# Designing a minibinder for a head decoration protein

The target is a head decoration protein from bacteria.

Target sequence: MSNFIGANVTNVTKKNQSDVVIKKVISTVANVTLPEGEEVLEPGQVLVTMNGGATFDVAAVDAEANGILCEALTATGDAEVLLIGVVREKYLTGLDVSHKEHLFANKIILK

Starting binder sequence: SNLPYTMEELSEMLEKFKKAGDKEGLIDFFLDMLDILLEEKSKMKSEKEKKAAEEFIIQFIDKFMKVYKEMEEAEAQ

Folding the sequences together gives this model.
Amino acid sequence: MSNFIGANVTNVTKKNQSDVVIKKVISTVANVTLPEGEEVLEPGQVLVTMNGGATFDVAAVDAEANGILCEALTATGDAEVLLIGVVREKYLTGLDVSHKEHLFANKIILK
Amino acid sequence: SNLPYTMEELSEMLEKFKKAGDKEGLIDFFLDMLDILLEEKSKMKSEKEKKAAEEFIIQFIDKFMKVYKEMEEAEAQ
């Protein structure tokens, strides 16, 4: 008999900021878009802003990536974004090789 | 600044690692020094001092990045 109804809470992520961010030099709270069809963005999601940090989006391939999500995001809204610091490369989400020079140029150093 | 090292001292250390060709040592020094500088910044009581420390740390990152890229270019031969 399977009649469990109404439980729709899922664990958003098992990774936390301390797994990803080694050195936080500058971070900010900024609006981050949850892409249509996604339930969650994890800490370590590679991001881009084209408007000076007013809003961040998931960085597509070849985007000039310039931020790293510091906390899980389950709906479009404000979240902490790393702007300058050191991160563990292997824990980044959506990292493409095209992003690495842009992250470095923005003082986000991958270890 | 109220930090325990001058930029000149930090730059000299970076150049020592560069001259030795010791990229892993450079990275370890950079990470250890960031810990020290961020810890000292966290102890500061005024926002003016914290801002000055932040600017110093950013300048140090810039110098590290320059040295790191120069070492990578030298290795590309």
């Amino acid at each position: 008999m399977s009649n469990f109804i109404g439980a729709n809470v899922t664990n958003v992520t098992k990774k936390n900021q301390s797994d990803v961010v080694i050195k936080k030099v500058i971070s900010t709270v900024a609006n981050v878009t949850l892409p249509e069809g996604e339930e969650v963005l994890e800490p370590g999601q590679v991001l881009v802003t084209m408007n000076g940090g007013a809003t961040f989006d998931v960085a597509a391939v070849d985007a000039e990536a310039n931020g790293i999500l510091c906390e899980a995001l389950t709906a479009t809204g404000d979240a902490e974004v790393l702007l300058i610091g050191v991160v563990r490369e292997k824990y980044l989400t959506g990292l493409d090789v095209s992003h690495k020079e842009h992250l470095f140029a923005n003082k986000i150093i991958l270890k | 600044s109220n930090l325990p090292y001058t930029m000149e001292e930090l730059s000299e250390m970076l150049e020592k690692f560069k001259k030795a060709g010791d990229k892993e040592g450079l990275i370890d020094f950079f990470l250890d020094m960031l810990d020290i500088l961020l810890e000292e910044k966290s102890k500061m009581k005024s926002e003016k001092e914290k801002k000055a420390a932040e600017e110093f740390i950013i300048q140090f990152i810039d110098k590290f990045m320059k040295v790191y890229k120069e070492m990578e270019e030298a290795e590309a031969q």

All structures and binding outcomes described here come from computation, not from measurement.

## Around the target's Phe104, Lys23 and Ile109

What happens on changing the binder's Lys69, which rests against the target's Phe104, to Trp? Predicted binding is weaker, so the starting design remains the parent, the best design so far and the basis of the next mutant. Trp69 only grazes Phe104, which suggests that its rigid ring fits here less easily than a flexible chain.

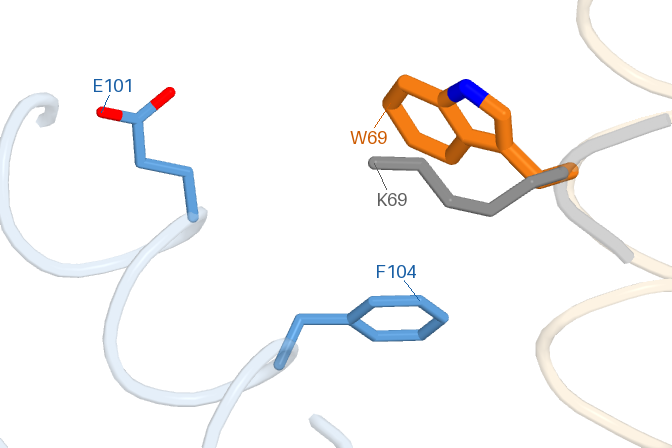
Lys69 to Trp near the target's Glu101 and Phe104, with the old side chain in gray, the new one in orange and target residues in blue. These views use one predicted model apiece and draw its polar contacts as dashes; the text goes by what most predictions agree on, which may be fewer bonds.

The binder's Leu34 lies against the target's Lys23, so how does Leu34 to Gln fare? The substitution is predicted to be strongly deleterious. The mutant cannot be placed reliably on the target, perhaps because a polar amide is a poor partner for the hydrocarbon stem of that lysine.

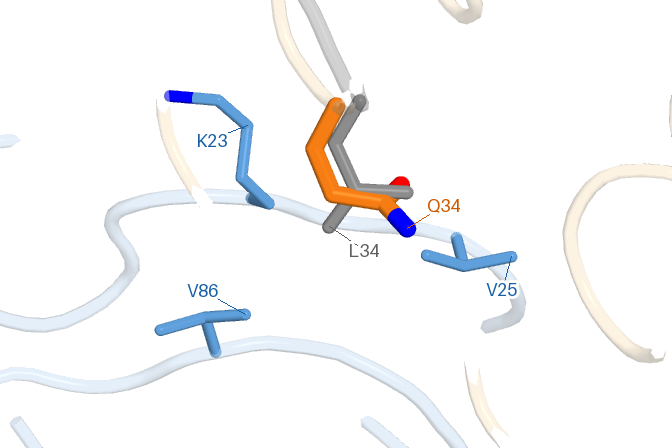
Leu34 to Gln beside the target's Lys23, Val25 and Val86.

What about Lys41 to Met together with Met65 to Gln? In the parent, Lys41 brushes the target's Val25, and Met65 contacts the target's Phe104 and Lys107. This mutant is expected to be a weaker binder. Met41 has no lasting contact, while Gln65 keeps methionine's partners and adds a hydrogen bond to the Phe104 backbone. A new hydrogen bond thus guarantees no gain, though either substitution could be responsible.

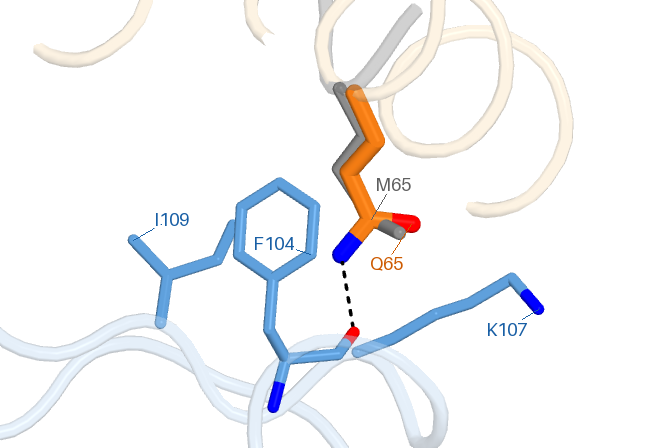
Met65 to Gln with the target's Phe104, Lys107 and Ile109.

How does Phe30 to Tyr affect the spot where the binder meets the target's Ile109? It is predicted to be deleterious. Tyr30 still reaches Ile109, but the binder's Lys69 loses contact with the target's Phe104. The added hydroxyl may be hard to accommodate in these nonpolar surroundings.

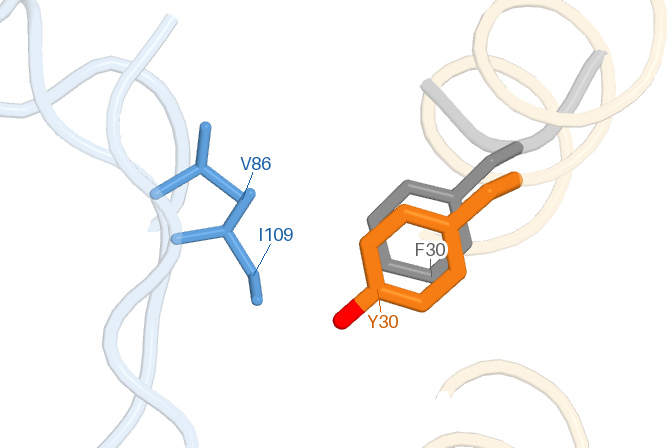
Phe30 to Tyr next to the target's Val86 and Ile109.

## The target's Lys107 loop and Val25 strand

The binder's Asp62 forms a salt bridge with the target's Lys107, so what follows from Asp62 to Trp? Predicted binding is much weaker. The new ring lies against Lys107, but that contact probably cannot make up for the lost pairing of opposite charges.

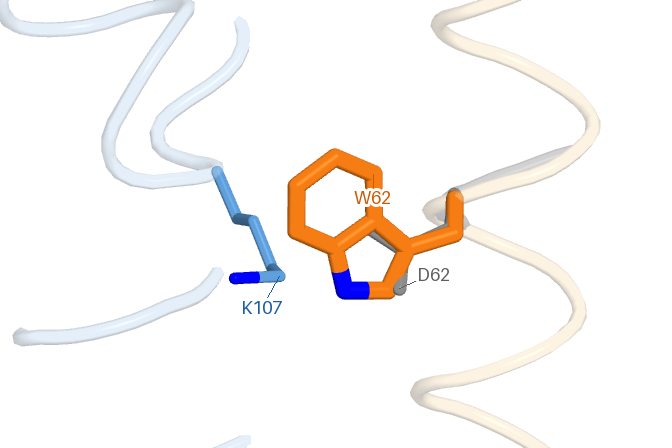
Asp62 to Trp beside the target's Lys107.

What does Leu38 to Thr do, given that this binder leucine only skims the target's Lys24 and Val25? The mutant is expected to be a far weaker binder, and its position on the target is uncertain. Such light contacts do not explain so large an effect, although threonine's lower helix propensity may contribute.

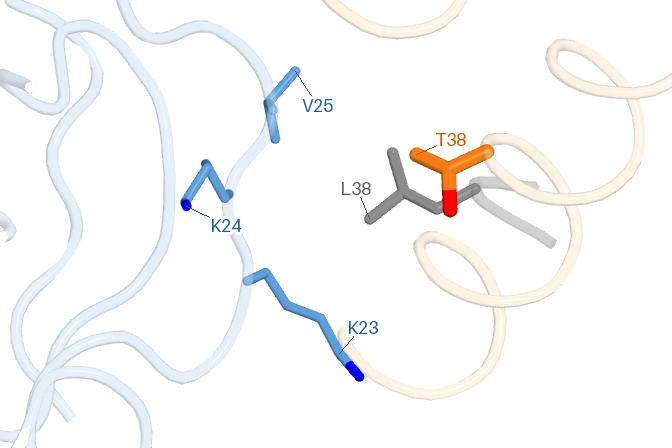
Leu38 to Thr near the target's Lys23, Lys24 and Val25.

How does Met65 to Lys fare, where the binder's methionine sits against the target's Phe104 and Lys107? The substitution is predicted to be beneficial, and this mutant becomes the parent. Lys65 keeps those contacts, reaches the target's Ile109, and hydrogen bonds to the target backbone at Phe104 and Ala105. Elsewhere the binder's Asp62 settles against Lys107, while its Phe64 leaves Ile109. Backbone carbonyls near the end of a helix are good partners for a positive amine, which may outweigh the repulsion from nearby Lys107.

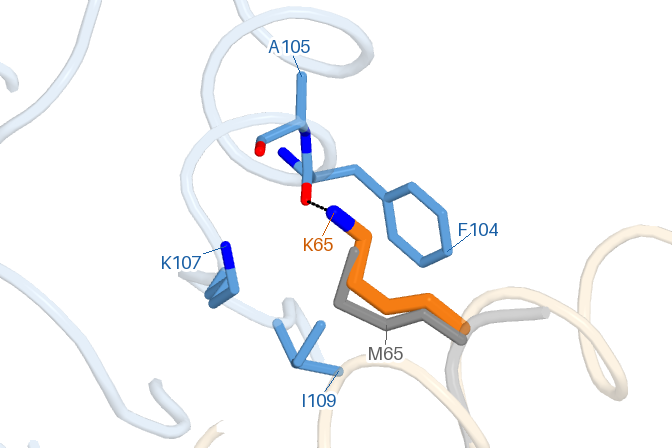
Met65 to Lys among the target's Phe104, Ala105, Lys107 and Ile109.

What comes of pairing Leu34 to Ile with Leu38 to Lys? The binder's Leu34 contacts the target's Lys23, and its Leu38 lightly meets the target's Lys24 and Val25. Predicted binding is far weaker than for the new parent, and no dependable bound arrangement emerges. Branching near the helix backbone or a positive charge near target lysines could each be at fault.

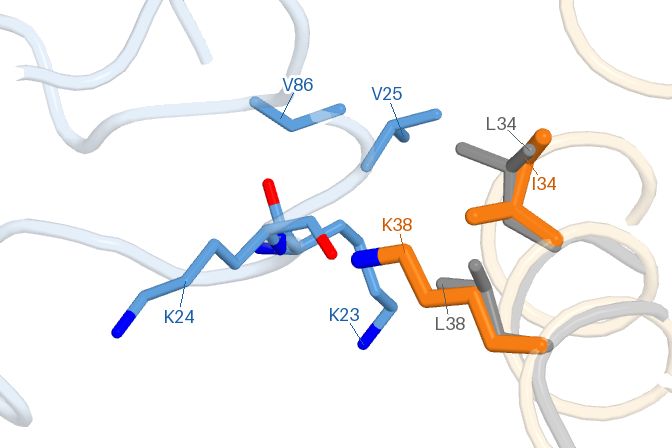
Leu34 to Ile and Leu38 to Lys, overlaid on the parent's pose, with the target's Lys23, Lys24, Val25 and Val86.

And Lys65 to Pro? This binder lysine bonds to the target backbone at Phe104 and Ala105 and also touches the target's Lys107 and Ile109. The substitution is predicted to be highly deleterious, leaving the binding geometry unresolved. Proline cannot donate those hydrogen bonds and probably distorts the binder's third helix.

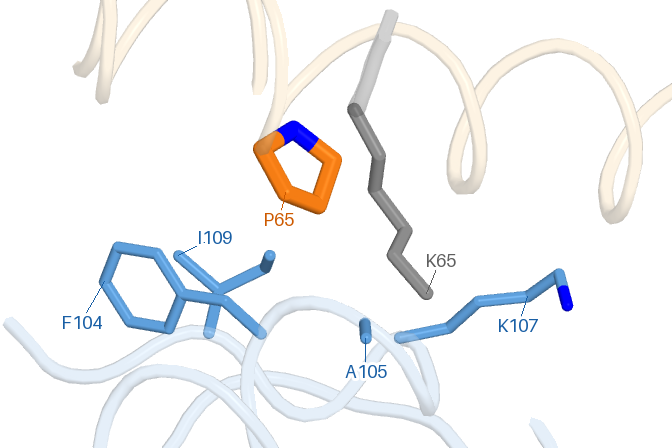
Lys65 to Pro with the target's Phe104, Ala105, Lys107 and Ile109.

The binder's Glu54 leans on the target's Ile26, so what is the effect of Glu54 to Gln? A weaker binder is expected. Gln54 keeps that contact and adds a hydrogen bond to the backbone of the target's Val25, but the binder's Phe30 parts from the target's Ile109. The local gain may come at the cost of fit elsewhere.

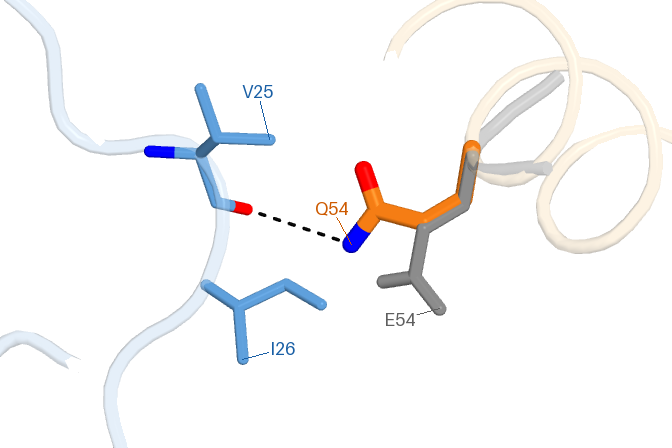
Glu54 to Gln beside the target's Val25 and Ile26.

Does Lys43 to Arg matter, at a binder position with no persistent target contact? It is predicted to be neutral, and the parent is kept. Arg43 finds no steady partner either, consistent with a swap that preserves charge away from the interface.

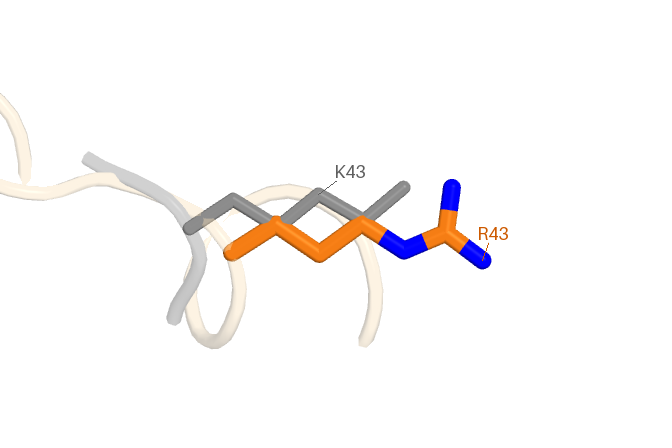
Lys43 to Arg, with no target residue near enough to be drawn.

## The target's lysines and their hydrophobic neighbors

What if Asp35 to Ala accompanies Asp62 to Tyr? These binder aspartates lie against the target's Lys23 and Lys107, respectively, and form salt bridges with them. Predicted binding is much weaker, with no trustworthy placement of the mutant. Lost charge pairing is the likely cause, although the share of each substitution is unknown.

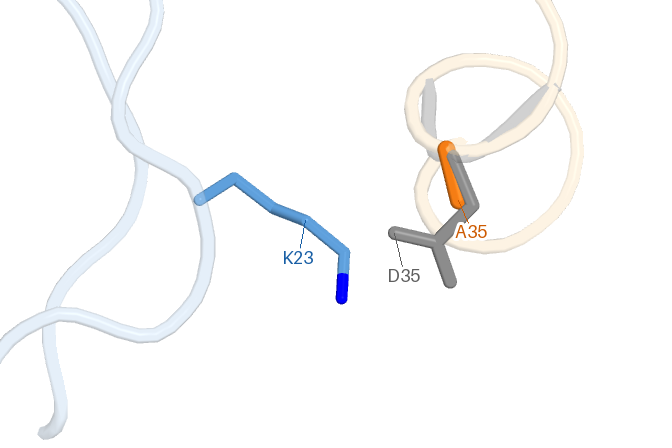
Asp35 to Ala, overlaid on the parent's pose, beside the target's Lys23.

How do Phe30 to Leu and Lys69 to Arg fare together? In the parent these residues contact the target's Ile109 and Phe104, respectively. The mutant is expected to be a stronger binder, and both substitutions are carried forward. Each new side chain keeps its partner. The binder's Ile27 now meets the target's Lys111, its Phe64 regains Ile109, and its Lys65 trades Ile109 for closer contact with the target's Ala105. Its Asp35 loses packing against the target's Lys23 but keeps the salt bridge. The helices may be seated better, though neither substitution can be credited alone.

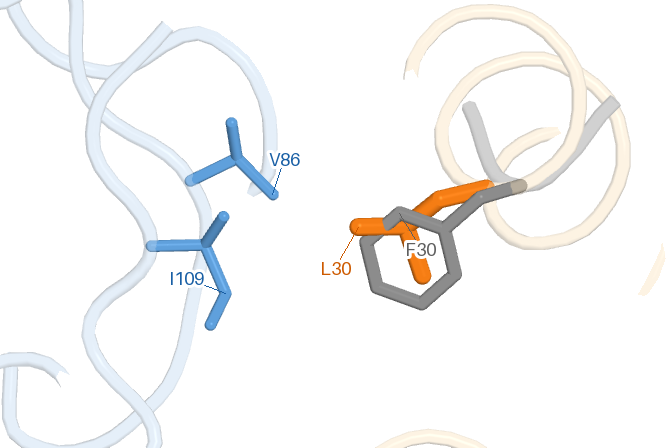
Phe30 to Leu next to the target's Val86 and Ile109.

What results from Ile58 to Tyr combined with Tyr68 to Ser? The binder's Ile58 nestles against the target's Ile84 and Lys107, and its Tyr68 against the target's Phe104. The pair is predicted to be strongly deleterious. Tyr58 touches the target's Ile26 and Ile84 but not Lys107, and Ser68 has no stable partner. The binder's Glu54 and Asp62 also lose packing against Ile26 and Lys107, respectively. Crowding at position 58, loss of the ring at 68, or both may explain this.

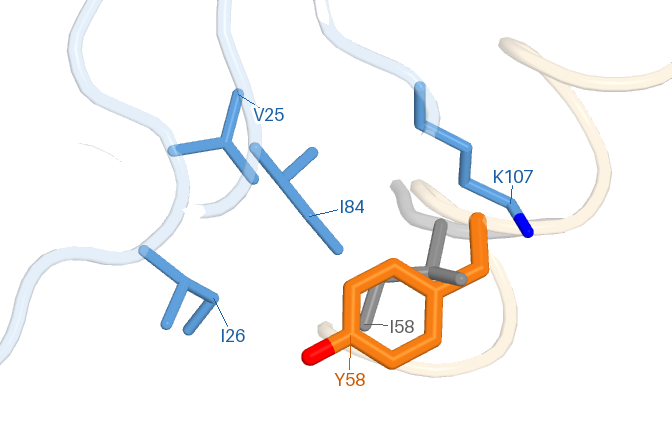
Ile58 to Tyr among the target's Val25, Ile26, Ile84 and Lys107.

The binder's Leu31 contacts the target's Lys23, Val86 and Lys111, so what does Leu31 to Ile change? Predicted binding is stronger, making this mutant the parent. Ile31 retains those contacts and adds the target's Ile22. The binder's Asp28 gains a salt bridge with Lys111 and its Asp35 again rests against Lys23, although its Asp62 loses packing against the target's Lys107. Since the two side chains are isomers, a better match of shape is the likely reason.

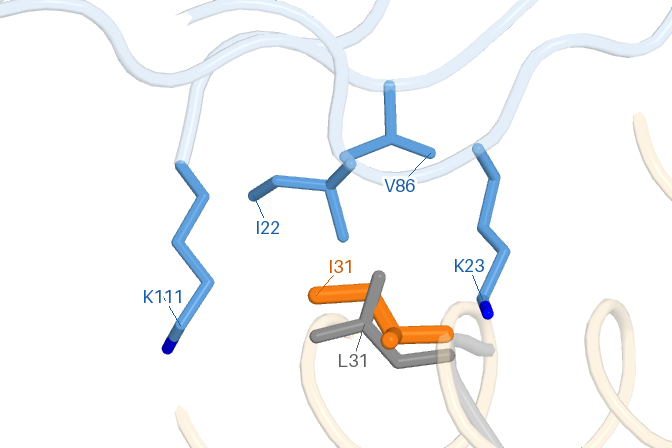
Leu31 to Ile with the target's Ile22, Lys23, Val86 and Lys111.

What does Ile61 to Val do, where the binder touches the target's Val25 and Lys107? Predicted binding is about the same, so the parent keeps Ile61. Val61 holds Lys107 but not Val25. The binder's Leu38 also loses Val25, and its Lys65 loses the hydrogen bond to the target's Phe104, while its Asp62 regains packing against Lys107. These contacts do not readily explain the neutral outcome.

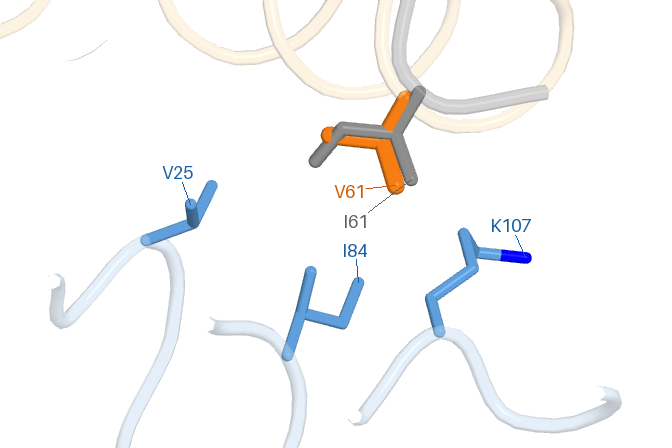
Ile61 to Val near the target's Val25, Ile84 and Lys107.

How does Leu30 to Lys fare, with the parent's leucine now against the target's Val86 and Ile109? A far weaker binder is expected, and no reliable complex emerges. Placing a charge against these nonpolar side chains probably costs it contact with water and offers little in return.

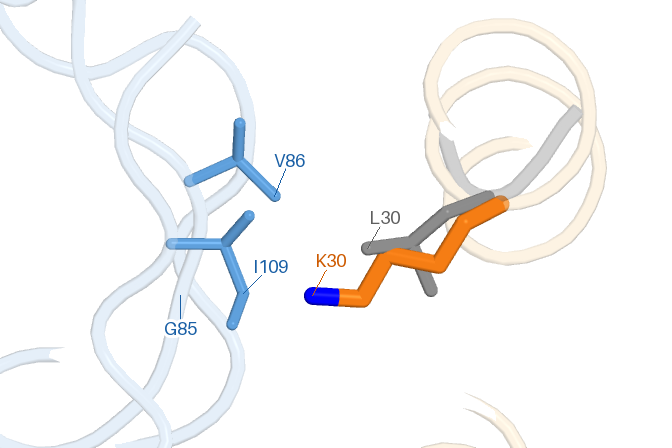
Leu30 to Lys, overlaid on the parent's pose, with the target's Gly85, Val86 and Ile109.

## The whole interface

The best design carries Phe30 to Leu, Leu31 to Ile, Met65 to Lys and Lys69 to Arg. Its predicted binding is much stronger than that of the starting design, and its interface is modelled with confidence.

Final binder sequence: SNLPYTMEELSEMLEKFKKAGDKEGLIDFLIDMLDILLEEKSKMKSEKEKKAAEEFIIQFIDKFKKVYREMEEAEAQ

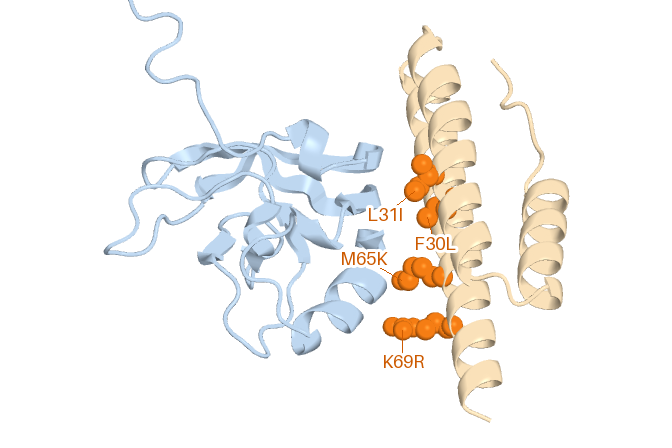
The final complex, with the target in pale blue, the binder in pale orange and side chains that differ from the start as orange spheres.

The predictions favor a hydrophobic binder face over the target's strands. On the binder's second helix, Leu30, Ile31, Leu34 and Leu38 cover the target's Ile22, Lys23, Val25, Val86 and Ile109. On its third, Ile57, Ile58, Ile61 and Phe64 extend the cover across the target's Val25, Ile26, Ile84 and Ile109, with Val tolerated at 61.

Around that face, they favor acidic binder residues at 28, 35 and 62, opposite the target's Lys111, Lys23 and Lys107, and Glu over Gln at 54. At the target's helix, they favor a binder lysine at 65 to bond with the backbone, with the binder's Tyr68 and a long, flexible basic residue at 69 against the target's Phe104.

In the binder, the predictions argue against Tyr or Lys at 30, polar replacements at 34 and 38, Trp at 62 or 69, and Pro at 65. Removing the acid at 35, enlarging 58 and shrinking 68 also look risky, though each was tested only alongside another substitution.